The binder covered a largely helical surface of a pyrin domain-containing protein from Percomorphaceae, where a hydrophobic patch lay beside a loop and was bordered by polar and charged side chains. The binder was a 63-residue miniprotein with two helices.

Target sequence: MTKIKEDLWNTLEDLTHEQLKQFQWFLKQENILEGFSAIPEARLERADRQDTVDRMVEKYGCTAALQMSIRILEKISRNDLAERLSSNSLQVKGMLKESKNTNLKNIK

Starting binder sequence: QPMLMMTEQMVTALFQAYMKQTDLIKAGKGSKRTYRLARINRRILMRATRREKRLIAAIAAAQ

Here is the predicted structure of the unmutated complex.
């Protein structure tokens, strides 16, 4: 949980001010991740990067907040950050399992 | 006992599968199986999210 918050915060630190505003605007929209509701505008008013991470984790939990962030980064054309965030999480949390399966099939 | 102890790794992989399913559905490419899996996975993911939020709230209350 702390690791996911750090990854999210480091990711938002790499956004420009305009990109952070875009990120927050998407958090206020419905259906960014199907079945997960938007963060009310009042909770993001004047939020800095750390506040934004805290609001996401409070509303969605760490894992859903991570997936929401990856989706939004794609929408604001920061696929580099989306891939980095996804890769960091999966390498720490379980992407090695899927990679090992793919590698084993390739060996055959 | 594979589903009794869902790790963060398992939840993350399930989210990725769910997102692929919902993307196919939005694109009009969902099969009957795609819709069924999306509903099952959403239910599992919502339960996992609620549990995680309760844990986060409990930790915050202890500080």
């Amino acid at each position: 949980m702390t690791k996911i918050k750090e990854d999210l915060w480091n990711t938002l630190e790499d956004l420009t001010h305009e990109q952070l505003k875009q990120f927050q605007w998407f958090l206020k929209q419905e259906n960014i991740l199907e079945g997960f509701s938007a963060i009310p505008e009042a909770r993001l008013e004047r939020a800095d990067r750390q506040d934004t991470v805290d609001r996401m984790v409070e509303k969605y939990g760490c894992t859903a907040a991570l997936q929401m962030s990856i989706r939004i980064l794609e929408k604001i054309s920061r696929n580099d950050l989306a891939e980095r965030l996804s890769s960091n999480s999966l390498q720490v949390k379980g992407m090695l399992k899927e990679s090992k399966n793919t590698n084993l099939k390739n060996i055959k | 006992q594979p589903m009794l102890m869902m790790t963060e790794q398992m939840v993350t992989a399930l989210f990725q599968a769910y997102m692929k399913q919902t993307d196919l559905i939005k694109a009009g490419k969902g099969s009957k199986r795609t819709y069924r899996l999306a509903r099952i996975n959403r239910r599992i993911l919502m339960r996992a999210t609620r549990r995680e939020k309760r844990l986060i709230a409990a930790i915050a209350a202890a500080q």

Every structure and binding outcome described here was predicted by computation, and none was measured. Each mutant was made from, and compared with, the parent sequence, meaning the best design up to that point.

## Mutant 1: Q9D

Binder Q9, in the first helix, only grazed target V92 and K93. Replacing it with aspartate left the predicted stability of the complex about unchanged, and the parent sequence was kept. D9 formed no persistent contact, which suggested that the glutamine had contributed little in this pose.

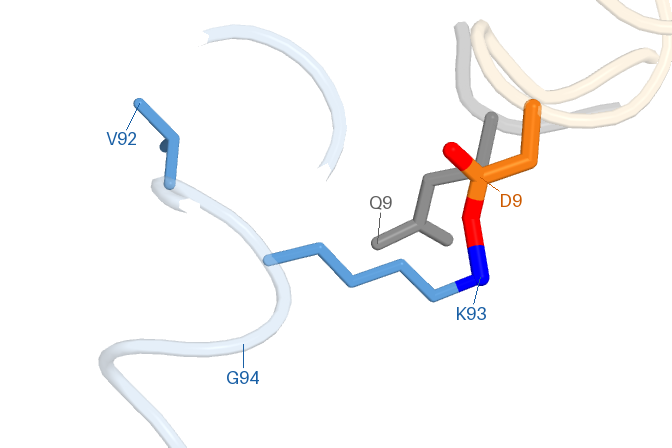
Q9D near target V92, K93 and G94, with the old side chain in gray, the new one in orange and target residues in blue. Throughout, dashed lines are the polar contacts of just the one model drawn; the discussion ignores those that don't recur across predictions.

## Mutant 2: M19H

Binder M19, in the first helix, lay against target L33, Q67 and R71. M19H was predicted to make a far looser binder than the parent sequence and was discarded. The mutant could not be placed reliably on the target. A rigid, polar ring may have fitted poorly where flexible methionine had reached between a leucine and two long side chains.

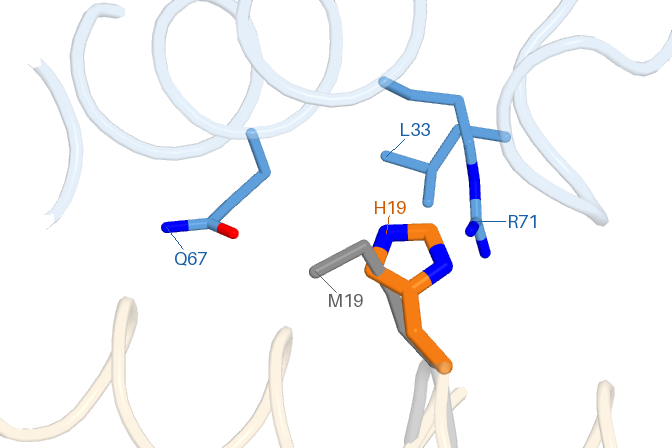
M19H overlaid on the parent pose, with target L33, Q67 and R71.

## Mutant 3: Q9R

Binder Q9, at the fringe of target V92 and K93, was changed to arginine. The edit made the modelled interaction stronger, and this mutant became the parent sequence.

R9 had no lasting partner, but the pose shifted. Binder V11 gained contact with target A64, binder F15 exchanged target T63 for M68, and binder K53 formed a hydrogen bond to the backbone of target E58. Binder M19 and T49 drew away from target Q67 and Y60, respectively. The benefit may have come from this reseating, since no contact of the arginine explained it.

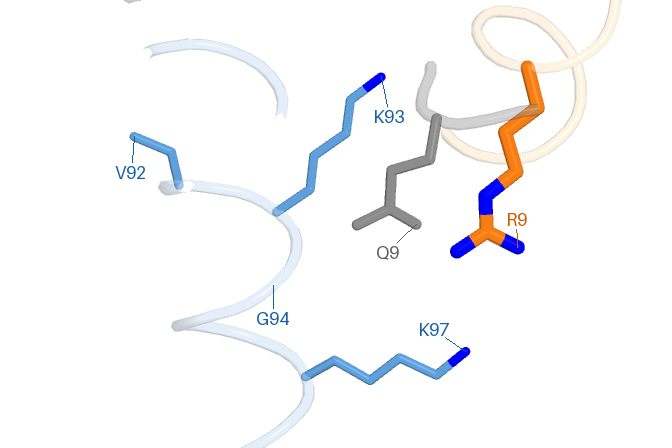
Q9R with target V92, K93, G94 and K97.

## Mutant 4: R42M

Binder R42, in the second helix, rested on the target loop at G35 and hydrogen-bonded to its backbone. R42M greatly destabilized the predicted complex and was dropped. No dependable binding geometry emerged. A methionine side chain cannot donate a hydrogen bond, so the edit probably released the binder's hold on the loop.

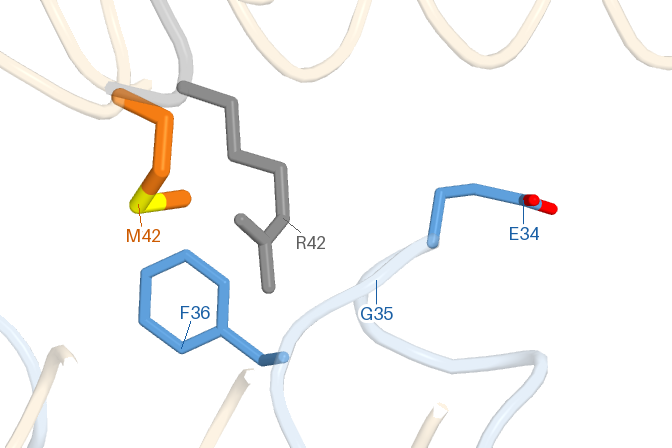
R42M overlaid on the parent pose, with target E34, G35 and F36.

## Mutant 5: E52Q

Binder E52, in the second helix, sat against target T63 and hydrogen-bonded to both its backbone and its side chain. E52Q gave a looser binder in the prediction and was not retained. Q52 kept the side-chain bond and contacted target C62, but lost the backbone bond. A carboxylate, with two accepting oxygens, probably suited the start of this target helix better than a neutral amide did.

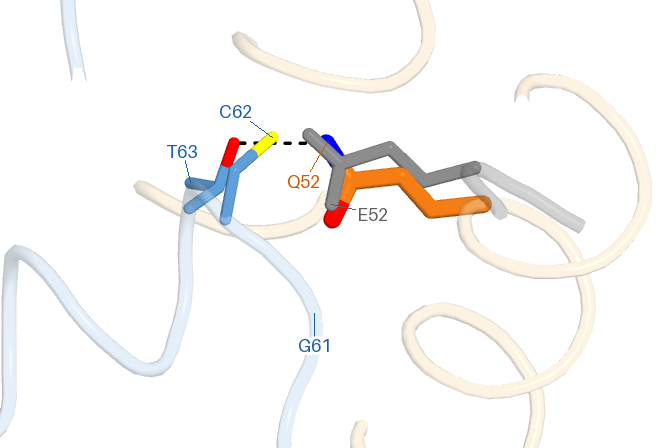
E52Q with target G61, C62 and T63.

## Mutant 6: T22I

Binder T22, in the first helix, leaned on target E34. T22I made the computed interaction neither stronger nor weaker, so the parent sequence stood. I22 met the same glutamate, suggesting that either branched side chain could supply this contact and that the hydroxyl was dispensable.

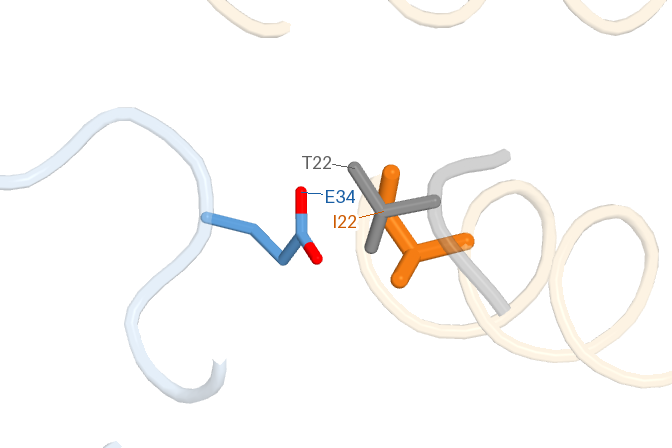
T22I beside target E34.

## Mutant 7: F15T, Q16L, M19I, E52N

Binder F15 had nestled among target L33, Q67 and M68, and binder Q16 had brushed target Q67. Binder M19 had contacted target L33 and R71, while binder E52 had bonded to target T63. Together, the four edits severely destabilized the modelled complex and were rejected.

The binder's position became uncertain. Shrinking the aromatic residue, branching the methionine position and removing the carboxylate could each have been costly, but their effects could not be separated.

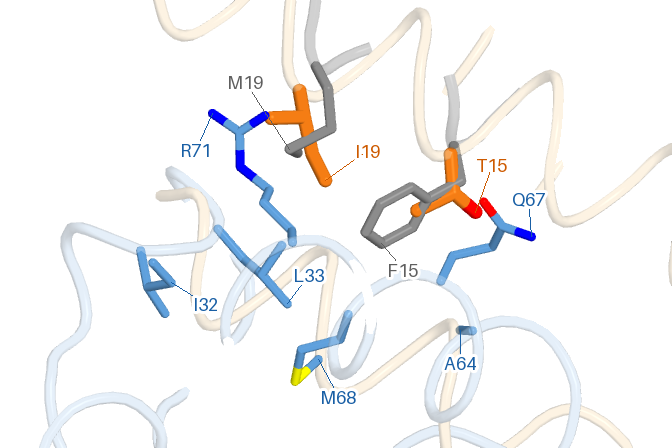
F15T and M19I overlaid on the parent pose, with target I32, L33, A64, Q67, M68 and R71.

## Mutant 8: M19D, T22N, D23Q, R42Q

Binder M19 had touched target L33 and R71, and binder D23 had formed a salt bridge with that arginine. Binder T22 and R42 had engaged target E34 and G35, respectively. The combination was predicted to bind more loosely than the parent sequence and was set aside.

Binder D19 took over the salt bridge, leaving Q23 only marginally in contact with target R71. Binder N22 and Q42 hydrogen-bonded to the target backbone at I32 and E34, respectively, and binder K26 reached target N31. These polar contacts may have preserved a defined pose without fully replacing the original interactions.

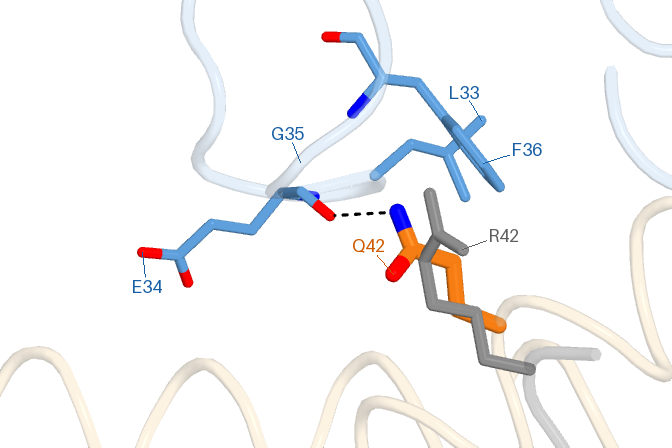
R42Q with target L33, E34, G35 and F36.

## Mutant 9: V11A, R42K, M46F, I56Q

Binder V11 had covered target T63 and A64, while binder R42, M46 and I56 had met target G35, F36 and C62, respectively. These edits made the predicted interaction much weaker, and none was carried forward. New contacts could not be assigned with confidence. Lost hydrophobic contact, crowding at target F36 and altered bonding to the loop were all plausible causes.

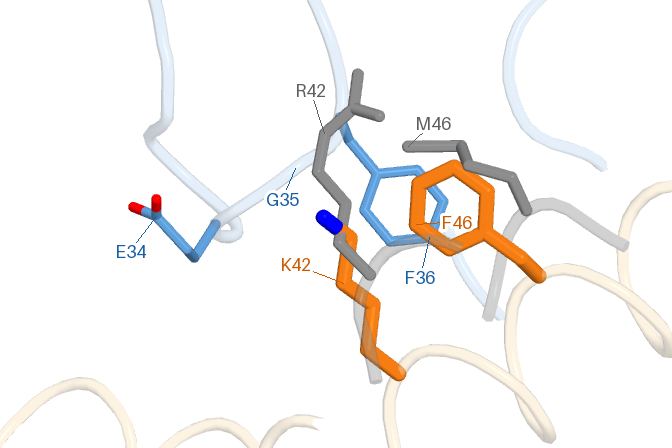
M46F and R42K with target E34, G35 and F36.

## Mutant 10: Q16T, D23W, R42H, L45F

Binder Q16 had skimmed target Q67, and binder D23 had paired with target R71. Binder R42 and L45 had held the target loop at G35 and F36. The four edits strongly destabilized the computed complex and were discarded. The model gave no trustworthy pose. The mutant lacked the salt-bridging aspartate and brought three new rings to the interface, so both charge and shape may have mattered.

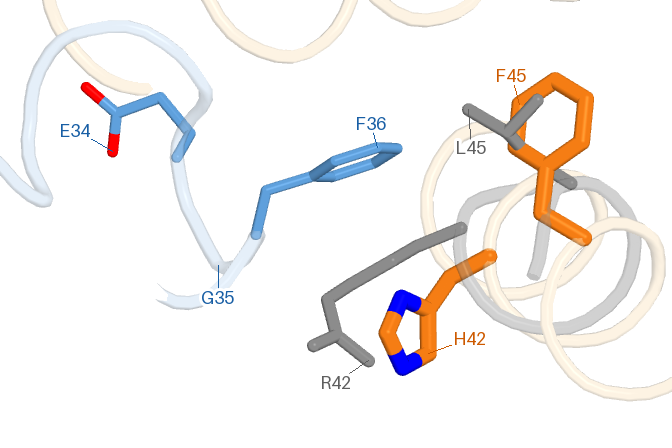
R42H and L45F overlaid on the parent pose, with target E34, G35 and F36.

## Mutant 11: Y18E, M19F, D23L, E52K

Binder Y18 had hydrogen-bonded to the backbone of target E34, binder M19 and D23 had both engaged target R71, and binder E52 had bonded to target T63. The mutant was predicted to be a much looser binder, and the parent sequence remained.

No reliable arrangement was found. Lysine could not accept hydrogen bonds as glutamate had, leucine could not form a salt bridge, and binder E18 may have repelled target E34. No single edit could be blamed.

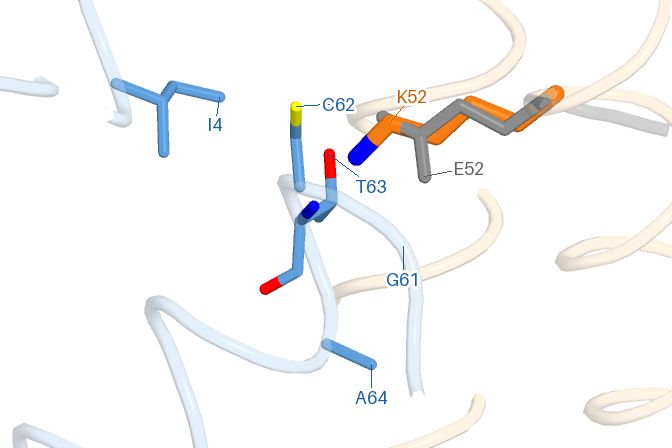
E52K overlaid on the parent pose, with target I4, G61, C62, T63 and A64.

## Mutant 12: R42L

Binder R42, the hydrogen-bond partner of the target G35 backbone, was changed to leucine. This made the modelled interaction far weaker, and the edit was dropped. As with methionine, the binding mode was unresolved, supporting the inference that this position needed a polar group able to reach the loop backbone.

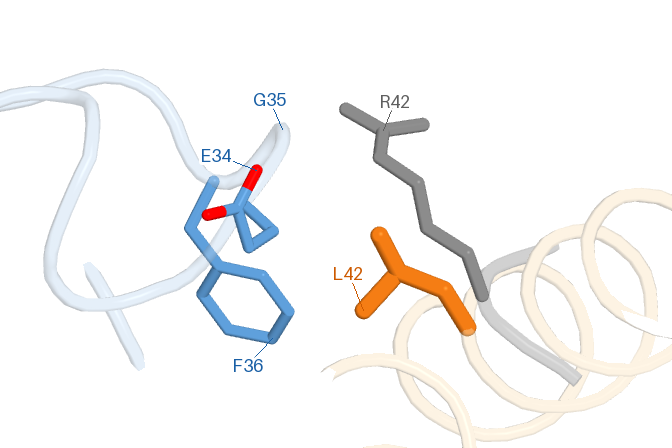
R42L overlaid on the parent pose, with target E34, G35 and F36.

## Mutant 13: E8Q

Binder E8, early in the first helix, made only glancing contact with target T63. E8Q stabilized the predicted complex and entered the parent sequence. Q8 lightly touched target I4 and T63, a difference too small to explain the result. Removing a charge that had no partner on the target may have helped.

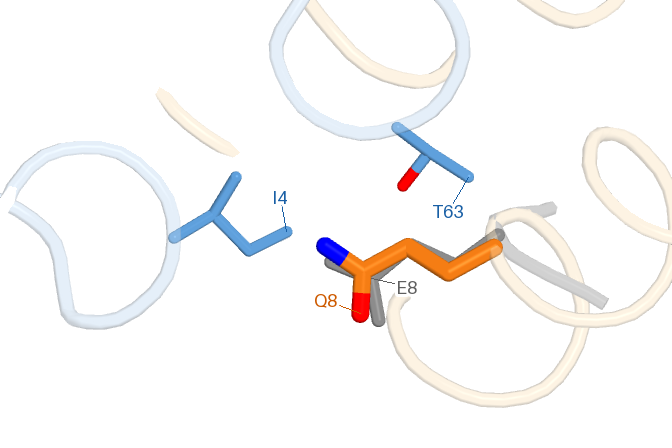
E8Q with target I4 and T63.

## Mutant 14: R9Q, A13I, K20R, I44R

Binder R9, A13 and K20 lay in the first helix and I44 in the second, and none touched the target consistently. Together, the edits were predicted to make a tighter binder, which became the parent sequence.

All four new residues met the target's C-terminal region. Binder Q9 and I13 settled against target M95 and I107, respectively, binder R20 grazed target K108, and binder R44 hydrogen-bonded to the backbone of target K105. The extended interface probably accounted for the gain, although this mutant alone could not divide the credit.

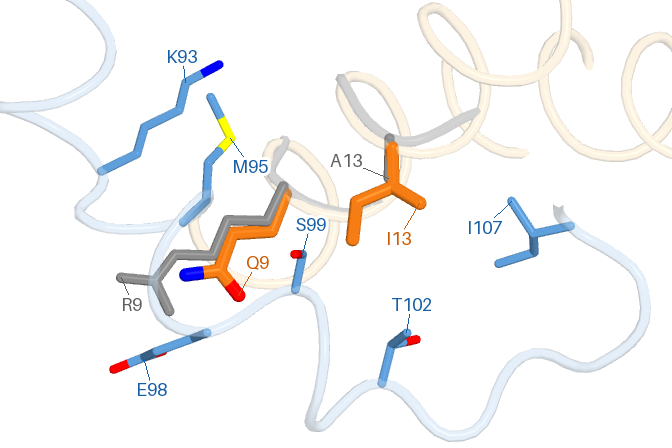
R9Q and A13I, with the earlier binder overlaid on the new pose, beside target K93, M95, E98, S99, T102 and I107.

## Mutant 15: T49I

Binder T49, in the second helix, lay just within reach of target Y60 and A64. T49I left the computed stability of the complex essentially unchanged and was not adopted. I49 fitted against target F36, Y60 and A64, while binder E52 lost its close packing with target T63. The gain at one position may have offset the loss at the other.

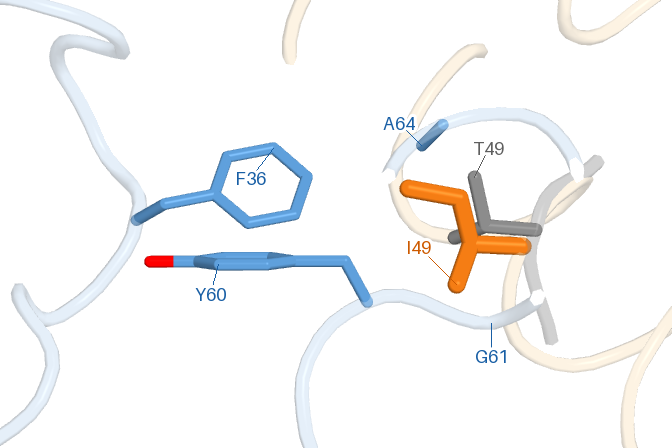
T49I with target F36, Y60, G61 and A64.

## Mutant 16: R44Q

Binder R44 hydrogen-bonded to the backbone of target K105. R44Q made the predicted interaction weaker than that of the parent sequence, so arginine was kept. Q44 found no regular partner, although binder R42 gained a bond to the backbone of target E34. Glutamine was probably too short to reach the target's tail, which suggested that R44 had supplied part of the gain in mutant 14.

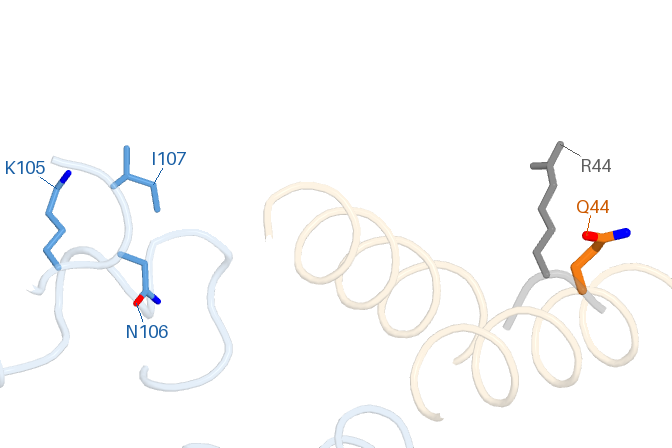
R44Q with target K105, N106 and I107.

## The best design and the target's preferences

Mutant 14 was the best design overall, with a confidently modelled interface and far better predicted binding than the start. It carried E8Q, A13I, K20R and I44R, position 9 having returned to glutamine.

Final binder sequence: QPMLMMTQQMVTILFQAYMRQTDLIKAGKGSKRTYRLARINRRRLMRATRREKRLIAAIAAAQ

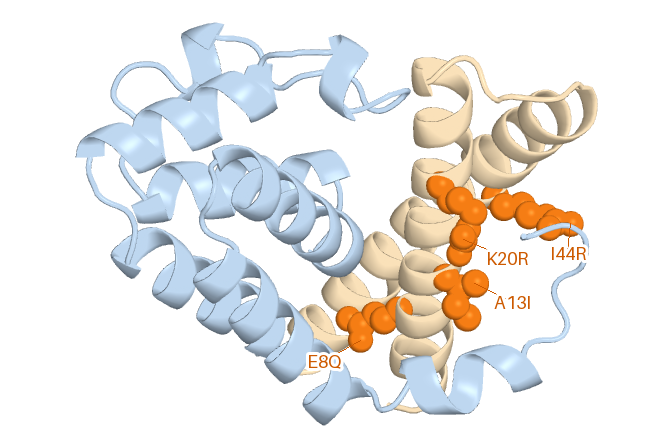
The whole final complex, with the target in pale blue, the binder in pale orange and side chains that differ from the start as orange spheres.

The predictions favored a hydrophobic center, with binder V11 against target T63 and A64, binder F15, L45 and M46 around target F36, and a flexible methionine at binder position 19. Of these, only M19 was edited alone, so the case for the others rested on their contacts and on combined edits.

Around that center, the predictions favored polar side chains that reached the target backbone: arginine at binder position 42 for target G35, glutamate at 52 for target T63, and arginine at 44 for target K105. Single edits supported all three, as well as glutamine over glutamate at binder position 8. The salt bridge from binder D23 to target R71, the hydrogen bond from binder Y18 to target E34 and the hydrophobic contact of binder I13 with target I107 were present but never tested in isolation.

Binder positions 22 and 49 accepted isoleucine without predicted benefit. The changes to avoid, according to the models, were hydrophobic replacements of R42, histidine at 19, glutamine at 44 or 52, and replacing several established contact residues at once.